# Side-chain replacements in a minibinder against a putative phage metallopeptidase

The starting design is a 74-residue minibinder made of a short strand, a long loop and three helices. It sits against a putative phage metallopeptidase domain-containing protein from the Microgenomates group.

Target sequence: MRKPSGQWDFVPAEDVRELVADLVHRLEFEHIQLPNIFCVRSRGSRTRAYARIWGLSRIFQVTAGFAPTYVIEVLSQHFDKLPFHEQQKVIIHELLHIPKTFSGALLSHKGRYHAVDHKTVEQLFKRL

Starting design: MSRAWELKKQQDEPDDESEEEEREAEAALLAVLRSNSPSPSFRLLLQSIGKFAEGDDEEGARLFAEARELKARE

Predicted starting complex, target first:
């Protein structure tokens, strides 16, 4: 019952990149370095998430002078079906995982504070 | 010291994926990032990360050194 090799299909997502850039600009997320954000679309994952975010470890950045890097992945089978305003909220949520230091680390949703994150996304969305 | 060579992910939903499936996804993700990076040094860095993830520390370290040297010339 294992997935066949090659079932994981990642492609660049230029539409998501344009959405990210627009949101970063309109919400004034000045800590986000857009050249260091990659956006991809995936299919075939069994996860139910609409999107997920990946961060490149800081040690490579410190020891070799590479800038911090993040990848925003949208899961095509779930994300693409959303109306645009919900797509915006999903991407805002992913951007909130990026710390103001833009360090390559990811802020987590641990504990009871997880419920507060939805409120922040809604407040930011209303500012658009 | 934590692993310096892995991508870390964050998602809200429980993950049904096995460790092997996650490694396959990471490898595929690294490949697409490499294909779409304009920076030769960054492409080598991504190759290095892939080798460390496979457990090939010697090749991972070699590629990292090459990436670092190339970065210095860019």
């Amino acid at each position: 019952m294992r997935k066949p090799s090659g079932q994981w299909d990642f492609v660049p997502a230029e539409d998501v990149r344009e959405l990210v850039a627009d949101l970063v600009h309109r919400l004034e997320f000045e800590h986000i370095q857009l050249p260091n954000i990659f956006c991809v679309r995936s299919r075939g994952s069994r996860t139910r998430a609409y999107a997920r975010i990946w961060g490149l470890s800081r040690i490579f950045q410190v020891t070799a002078g590479f800038a911090p890097t993040y990848v925003i992945e949208v899961l095509s089978q779930h994300f693409d079906k959303l109306p645009f305003h919900e797509q915006q909220k999903v991407i805002i949520h992913e951007l909130l995982h990026i710390p103001k230091t833009f360090s390559g680390a990811l802020l987590s949703h641990k504990g009871r504070y997880h419920a507060v994150d939805h409120k922040t996304v809604e407040q930011l969305f209303k500012r658009l | 010291m934590s692993r310096a060579w892995e991508l870390k992910k964050q998602q809200d939903e429980p993950d049904d994926e096995s460790e092997e499936e996650e490694r396959e996804a990471e490898a595929a993700l690294l490949a697409v990032l490499r294909s779409n990076s304009p920076s030769p040094s960054f492409r080598l860095l991504l190759q290095s990360i892939g080798k460390f993830a496979e457990g090939d520390d010697e090749e991972g370290a070699r590629l990292f050194a090459e990436a670092r040297e190339l970065k210095a010339r860019e």

All structures and binding outcomes here are computed predictions, untested by experiment.

The binder's strand pairs with the target's backbone at Gly55, and its loop reaches target His93 and His109. Its first helix lies across target Trp8, Phe10, Pro12 and Phe38, while the other helices gather around target Phe60 and Phe66. Each trial modifies the incumbent, the best design so far.

## Trial 1: Asp12Glu + Glu21Arg + Arg68Trp

Binder Asp12 hydrogen-bonds to target His93 and His109, Glu21 forms a salt bridge with target Arg46, and Arg68 rests on target Ala64. Predicted binding after these replacements is greatly reduced, and the incumbent stays. No reliable pose emerges. Arg21 may repel target Arg46, but any of the replacements could contribute.

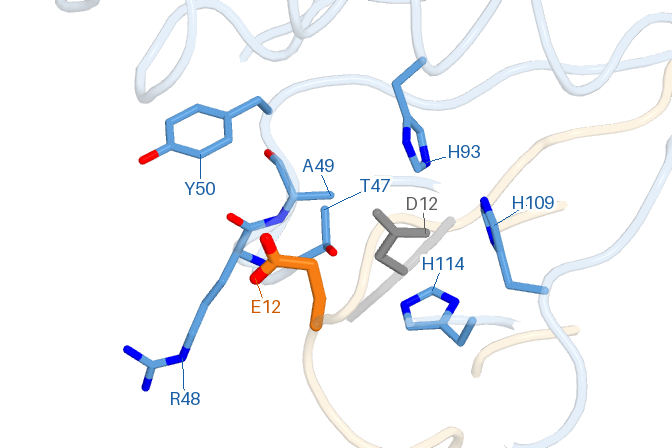
Asp12Glu is overlaid on the earlier pose near target His93 and His109, with the old side chain gray, the new one orange and target residues blue. Throughout, dashed lines are the polar contacts of just the one model drawn; only those that persist from model to model count as bonds in the text.

## Trial 2: Ala25Ser

Binder Ala25 lies against target Trp8 and Phe10. If you make it serine, predicted binding goes down, so alanine stays. The variant cannot be placed with confidence; a hydroxyl probably suits this aromatic surface less well than a plain methyl.

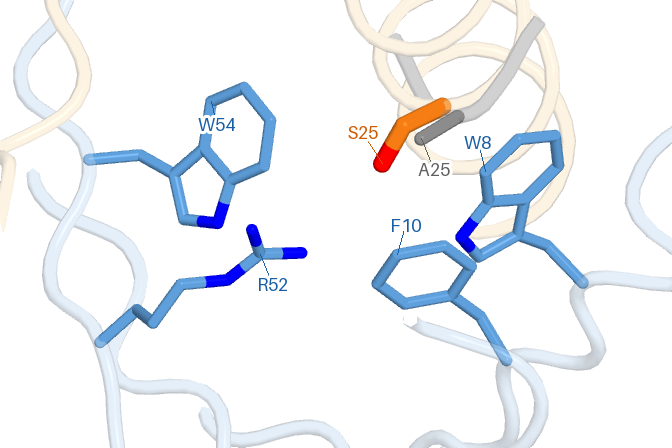
Ala25Ser is shown with target Trp8, Phe10 and Trp54.

## Trial 3: Lys9Asn

Binder Lys9 touches target Trp54 and lies near the similarly charged target Arg52. Following Lys9Asn, the binder is expected to bind about as tightly as the incumbent, which remains. Asn9 contacts target Arg52, and binder Gln11 loses its hydrogen bond to target Thr47. Such losses may offset any relief of repulsion.

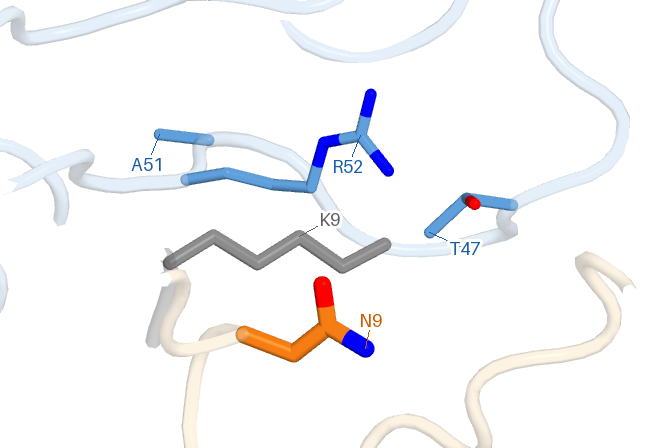
Lys9Asn appears near target Thr47 and Arg52, with the old binder overlaid on the new pose.

## Trial 4: Gln11His + Glu21Leu + Leu45Ser

Binder Gln11 hydrogen-bonds to target Thr47 and Arg52, Glu21 pairs with target Arg46, and Leu45 meets target Phe60 and Phe66. For the binder carrying these replacements, modelled association is strongly disfavored relative to the incumbent, and none is kept. The pose is uncertain. Removing a salt bridge and a hydrophobic contact together could explain the loss.

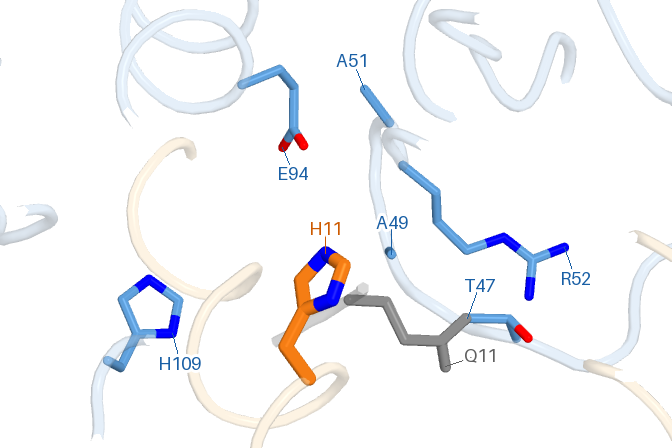
Gln11His is shown with target Thr47, Ala49 and Arg52.

## Trial 5: Ser41Leu

Binder Ser41, in the second helix, touches target Phe66. Computed binding after Ser41Leu is sharply reduced, so serine stays. Leucine usually suits an aromatic neighbor, but there may be too little room here. Without a dependable pose, that remains a guess.

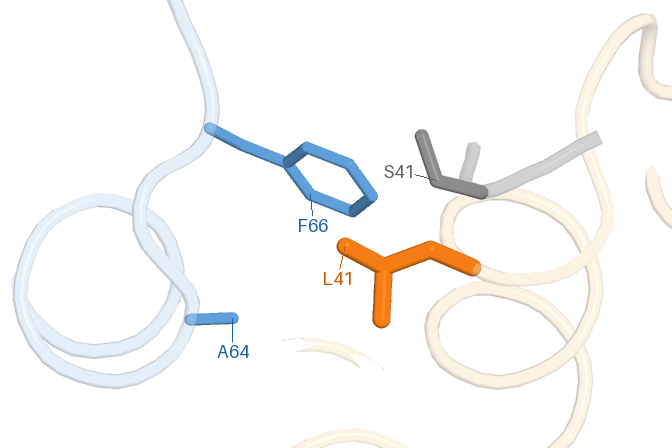
Ser41Leu is shown beside target Ala64 and Phe66.

## Trial 6: Arg3Ser + Glu21Asp + Lys71Trp

Binder Arg3 has no persistent contact, Glu21 pairs with target Arg46, and Lys71 leans on target Phe66. If you make these replacements, predicted binding falls steeply, and the incumbent stands. No clear pose results. Aspartate keeps the charge but may fall short of target Arg46, while tryptophan may crowd its site; the effects cannot be separated.

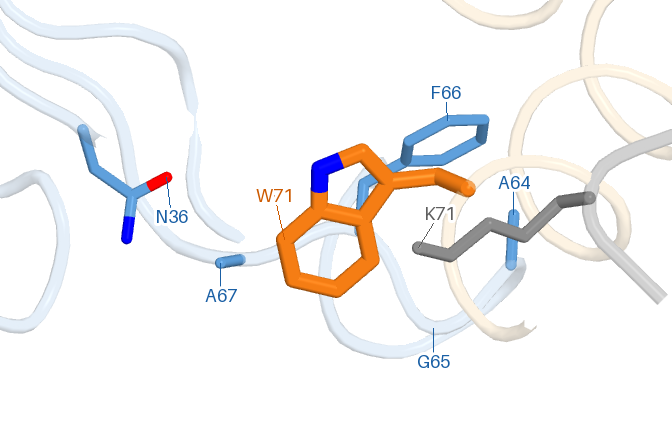
Lys71Trp is overlaid on the earlier pose near target Ala64, Gly65 and Phe66.

## Trial 7: Asn36Met

Binder Asn36, at the end of the first helix, touches target Pro12. Following Asn36Met, the binder is predicted to bind much more tightly and becomes the incumbent. Met36 retains that contact and also reaches target Phe38 and Val40. Its longer, flexible, nonpolar side chain probably fills a hydrophobic patch that the amide covers poorly.

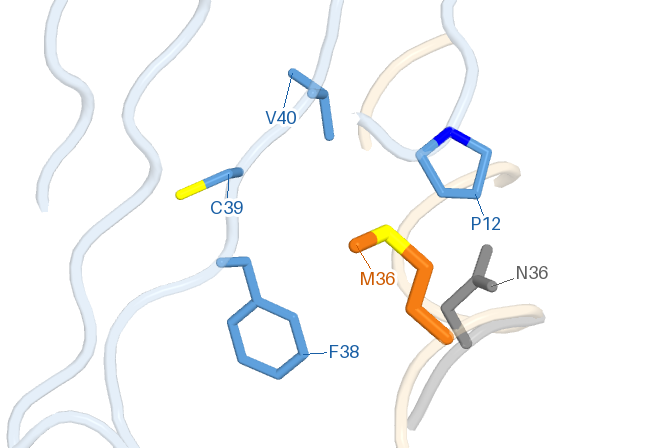
Asn36Met is shown with target Pro12, Phe38 and Val40.

## Trial 8: Phe42Ile + Lys71Arg

Binder Phe42 sits among target Phe38, Leu56, Phe66 and Thr69, and Lys71 also touches target Phe66. With both replacements, predicted association is heavily disfavored, and neither is kept. The variant has no trustworthy pose. Branched isoleucine may fail to fill the ring's space, although arginine could also contribute.

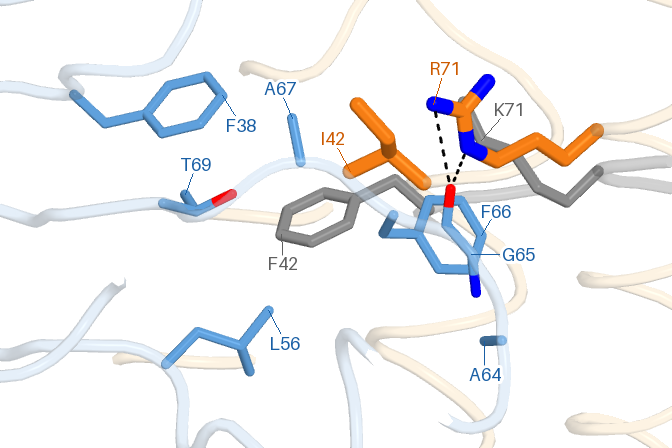
Phe42Ile and Lys71Arg are shown with target Phe38, Leu56 and Phe66.

## Trial 9: Ala4Asn + Glu13Ser + Phe52Trp

In the incumbent, Ala4 makes a backbone hydrogen bond with target Ser57 and touches target Phe60. Binder Glu13 contacts target Ala49, and binder Phe52 has no steady partner. Predicted binding after these replacements is improved, and all carry forward.

Asn4 keeps alanine's contacts, Ser13 leaves the interface, and Trp52 reaches target Phe60. The larger ring plausibly extends the aromatic packing, but its contribution is not isolated.

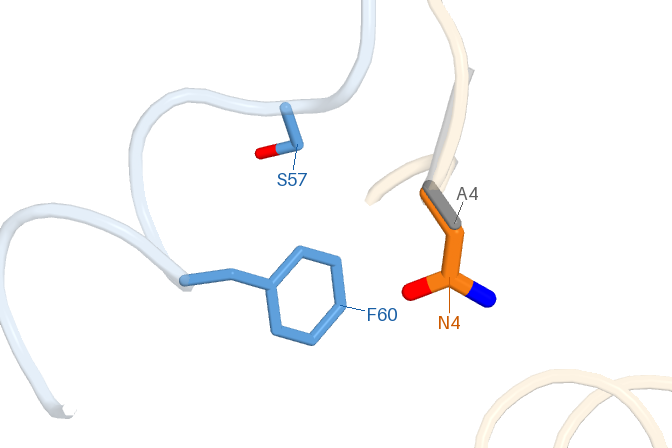
Ala4Asn is shown beside target Ser57 and Phe60.

## Trial 10: Asn4Gln + Gln10Leu + Leu45Trp

Binder Asn4 contacts target Ser57 and Phe60, Gln10 only grazes target Ala49, Tyr50 and His109, and Leu45 meets target Phe60 and Phe66. If you make these replacements, modelled binding goes down, and the incumbent remains.

The pose shifts: Gln4 and Leu10 form backbone bonds with target Ile59 and Ile53, respectively, and Trp45 contacts target Leu56 and Phe66. Binder positions 45, 49 and 52 all lose target Phe60, suggesting that the new contacts do not repay the disturbed helix packing.

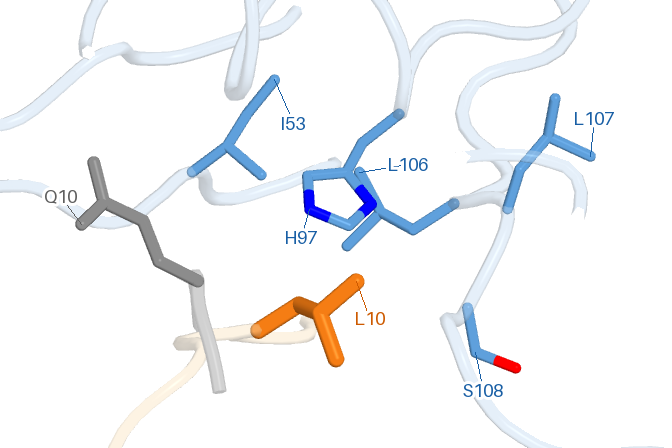
Gln10Leu appears near target Ile53, His97 and Leu106, with the old binder overlaid on the new pose.

## Trial 11: Trp5Met

In the incumbent's strand, Trp5 lies against target Trp54, Gly55, Leu56 and Val71. Predicted binding after Trp5Met is essentially unchanged, so tryptophan stays. Met5 instead touches target Ile59 and Phe60, while binder Glu6 and Lys8 gain backbone bonds to target Ser57 and Gly55. The strand seems able to slide into another, comparable pairing.

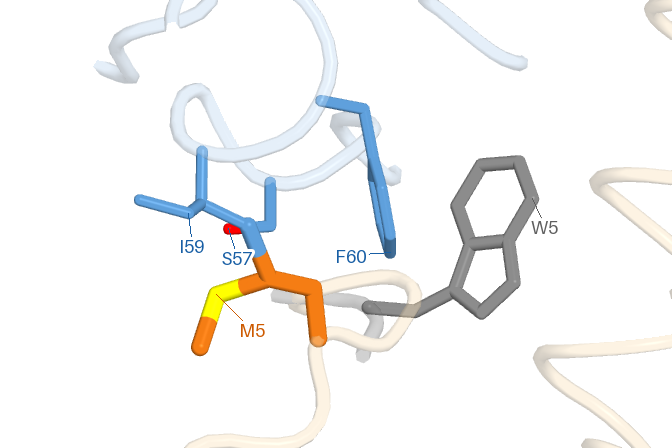
Trp5Met appears near target Ile59 and Phe60, with the old binder overlaid on the new pose.

## Trial 12: Asn4Ala + Glu22Arg

Binder Asn4 contacts target Ser57 and Phe60, while Glu22, in the first helix, makes no lasting contact. For the binder carrying this pair, predicted association is favored, making it the incumbent.

The restored Ala4 keeps the same contacts. Binder Arg22 and Glu26 now meet target Trp54, and Leu29 gains target Val71. Arginine packs well against aromatic rings, which may explain the gain, though alanine could share the credit.

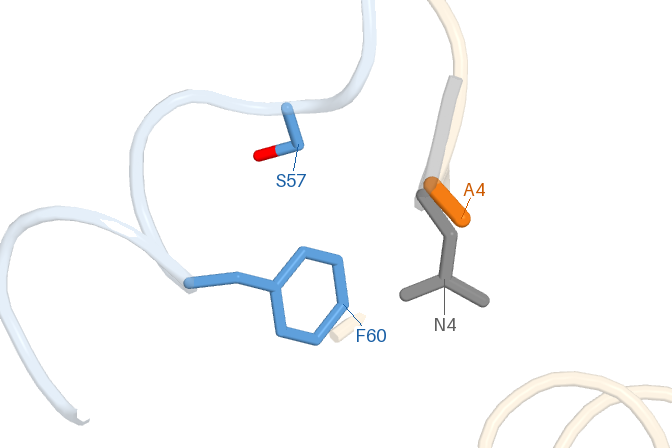
Asn4Ala is shown beside target Ser57 and Phe60.

## Trial 13: Gln10Asn

Binder Gln10 now forms a backbone bond with target Ala51 and touches target Val90 and His93. Computed binding after Gln10Asn is about the same, and glutamine stays. Asn10 loses target Val90 but keeps the other contacts, suggesting that backbone pairing matters more here than side-chain reach.

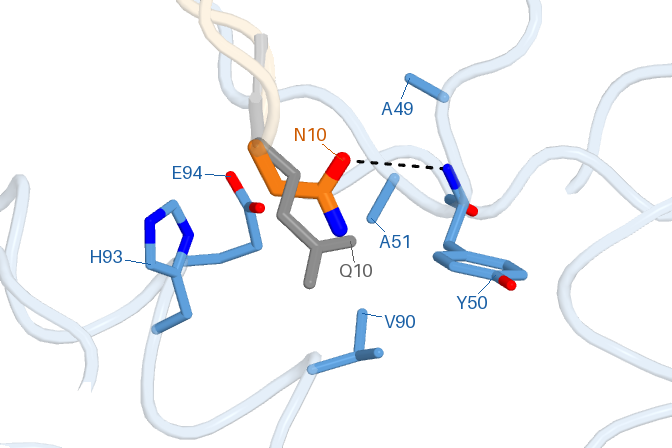
Gln10Asn is shown with target Ala51, Val90 and His93.

## Trial 14: Asp12Ser + Glu21Val + Leu45Ser

Binder Asp12 now has no stable partner, Glu21 still pairs with target Arg46, and Leu45 meets target Phe60 and Phe66. If you make these replacements, predicted binding drops sharply, and none is kept.

Ser12 stays unengaged, Val21 trades the salt bridge for contact with target Trp8, and Ser45 retains only target Phe66. The lost charge pair and thinner hydrophobic packing are both plausible causes.

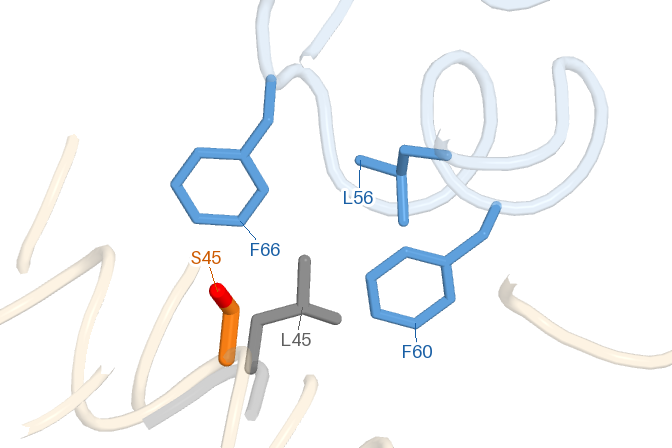
Leu45Ser is shown with target Leu56, Phe60 and Phe66.

## Trial 15: Phe42Ile + Ile49Val

Binder Phe42 nestles against target Phe38, Leu56 and Phe66, and Ile49 touches target Phe60. Following these replacements, the binder is expected to bind far less tightly, so the incumbent stands. No reliable pose is found. Both side chains shrink, possibly leaving gaps beneath the second helix.

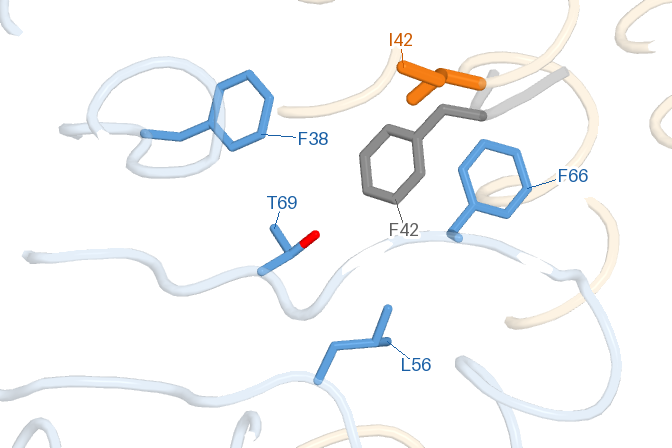
Phe42Ile is shown with target Phe38, Leu56, Phe66 and Thr69.

## Trial 16: Glu6Ile + Lys8Tyr

Binder Glu6 and Lys8 form backbone bonds with target Gly55 and Ile53, and Lys8 also touches target His97 and Leu106. With these replacements, modelled association is disfavored relative to the incumbent, which stays.

Ile6 and Tyr8 pair instead with target Ser57 and Gly55. Binder Ala4 loses its contacts, and Trp5 leaves target Trp54. These losses may matter, but a similar slide is tolerated with Trp5Met, so the contacts do not fully explain the result.

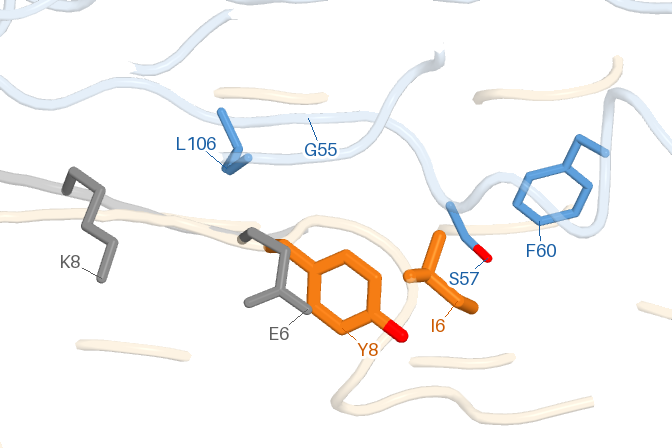
Glu6Ile and Lys8Tyr appear near target Gly55, Ser57 and Phe60, with the old binder overlaid on the new pose.

## The resulting design

The best design comes from trial 12 and differs from the start by Glu13Ser + Glu22Arg + Asn36Met + Phe52Trp. Its predicted binding is far better than the start's, and its interface is modelled with confidence.

Final sequence: MSRAWELKKQQDSPDDESEEERREAEAALLAVLRSMSPSPSFRLLLQSIGKWAEGDDEEGARLFAEARELKARE

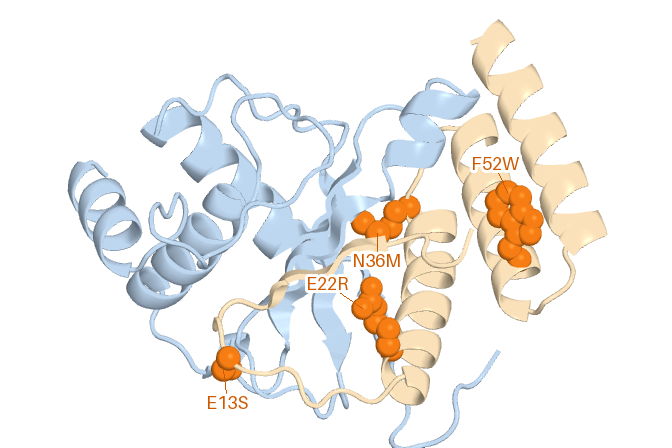
The whole complex shows the target in pale blue, the binder in pale orange and side chains that differ from the start as orange spheres.

## What this target wants from a binder

The predictions favor well-fitted nonpolar side chains along the binder's first helix. The clearest evidence is for methionine at 36, against target Pro12, Phe38 and Val40, and for alanine over serine at 25.

Around target Phe60 and Phe66, they favor a small residue at binder position 41, together with Phe42, Leu45, Ile49 and Trp52. They also favor binder Glu21 opposite target Arg46 and Arg22 against target Trp54. Except for position 41, these preferences rest on combined replacements and are less certain.

The binder's strand pairs with the target's backbone and tolerates Trp5Met and Lys9Asn, as the adjoining loop does Gln10Asn, but fares worse with Glu6Ile + Lys8Tyr. The predictions argue against leucine at 41 and serine at 25, and against the tested combinations that replace Glu21, remove the ring at 42, or put serine or tryptophan at 45.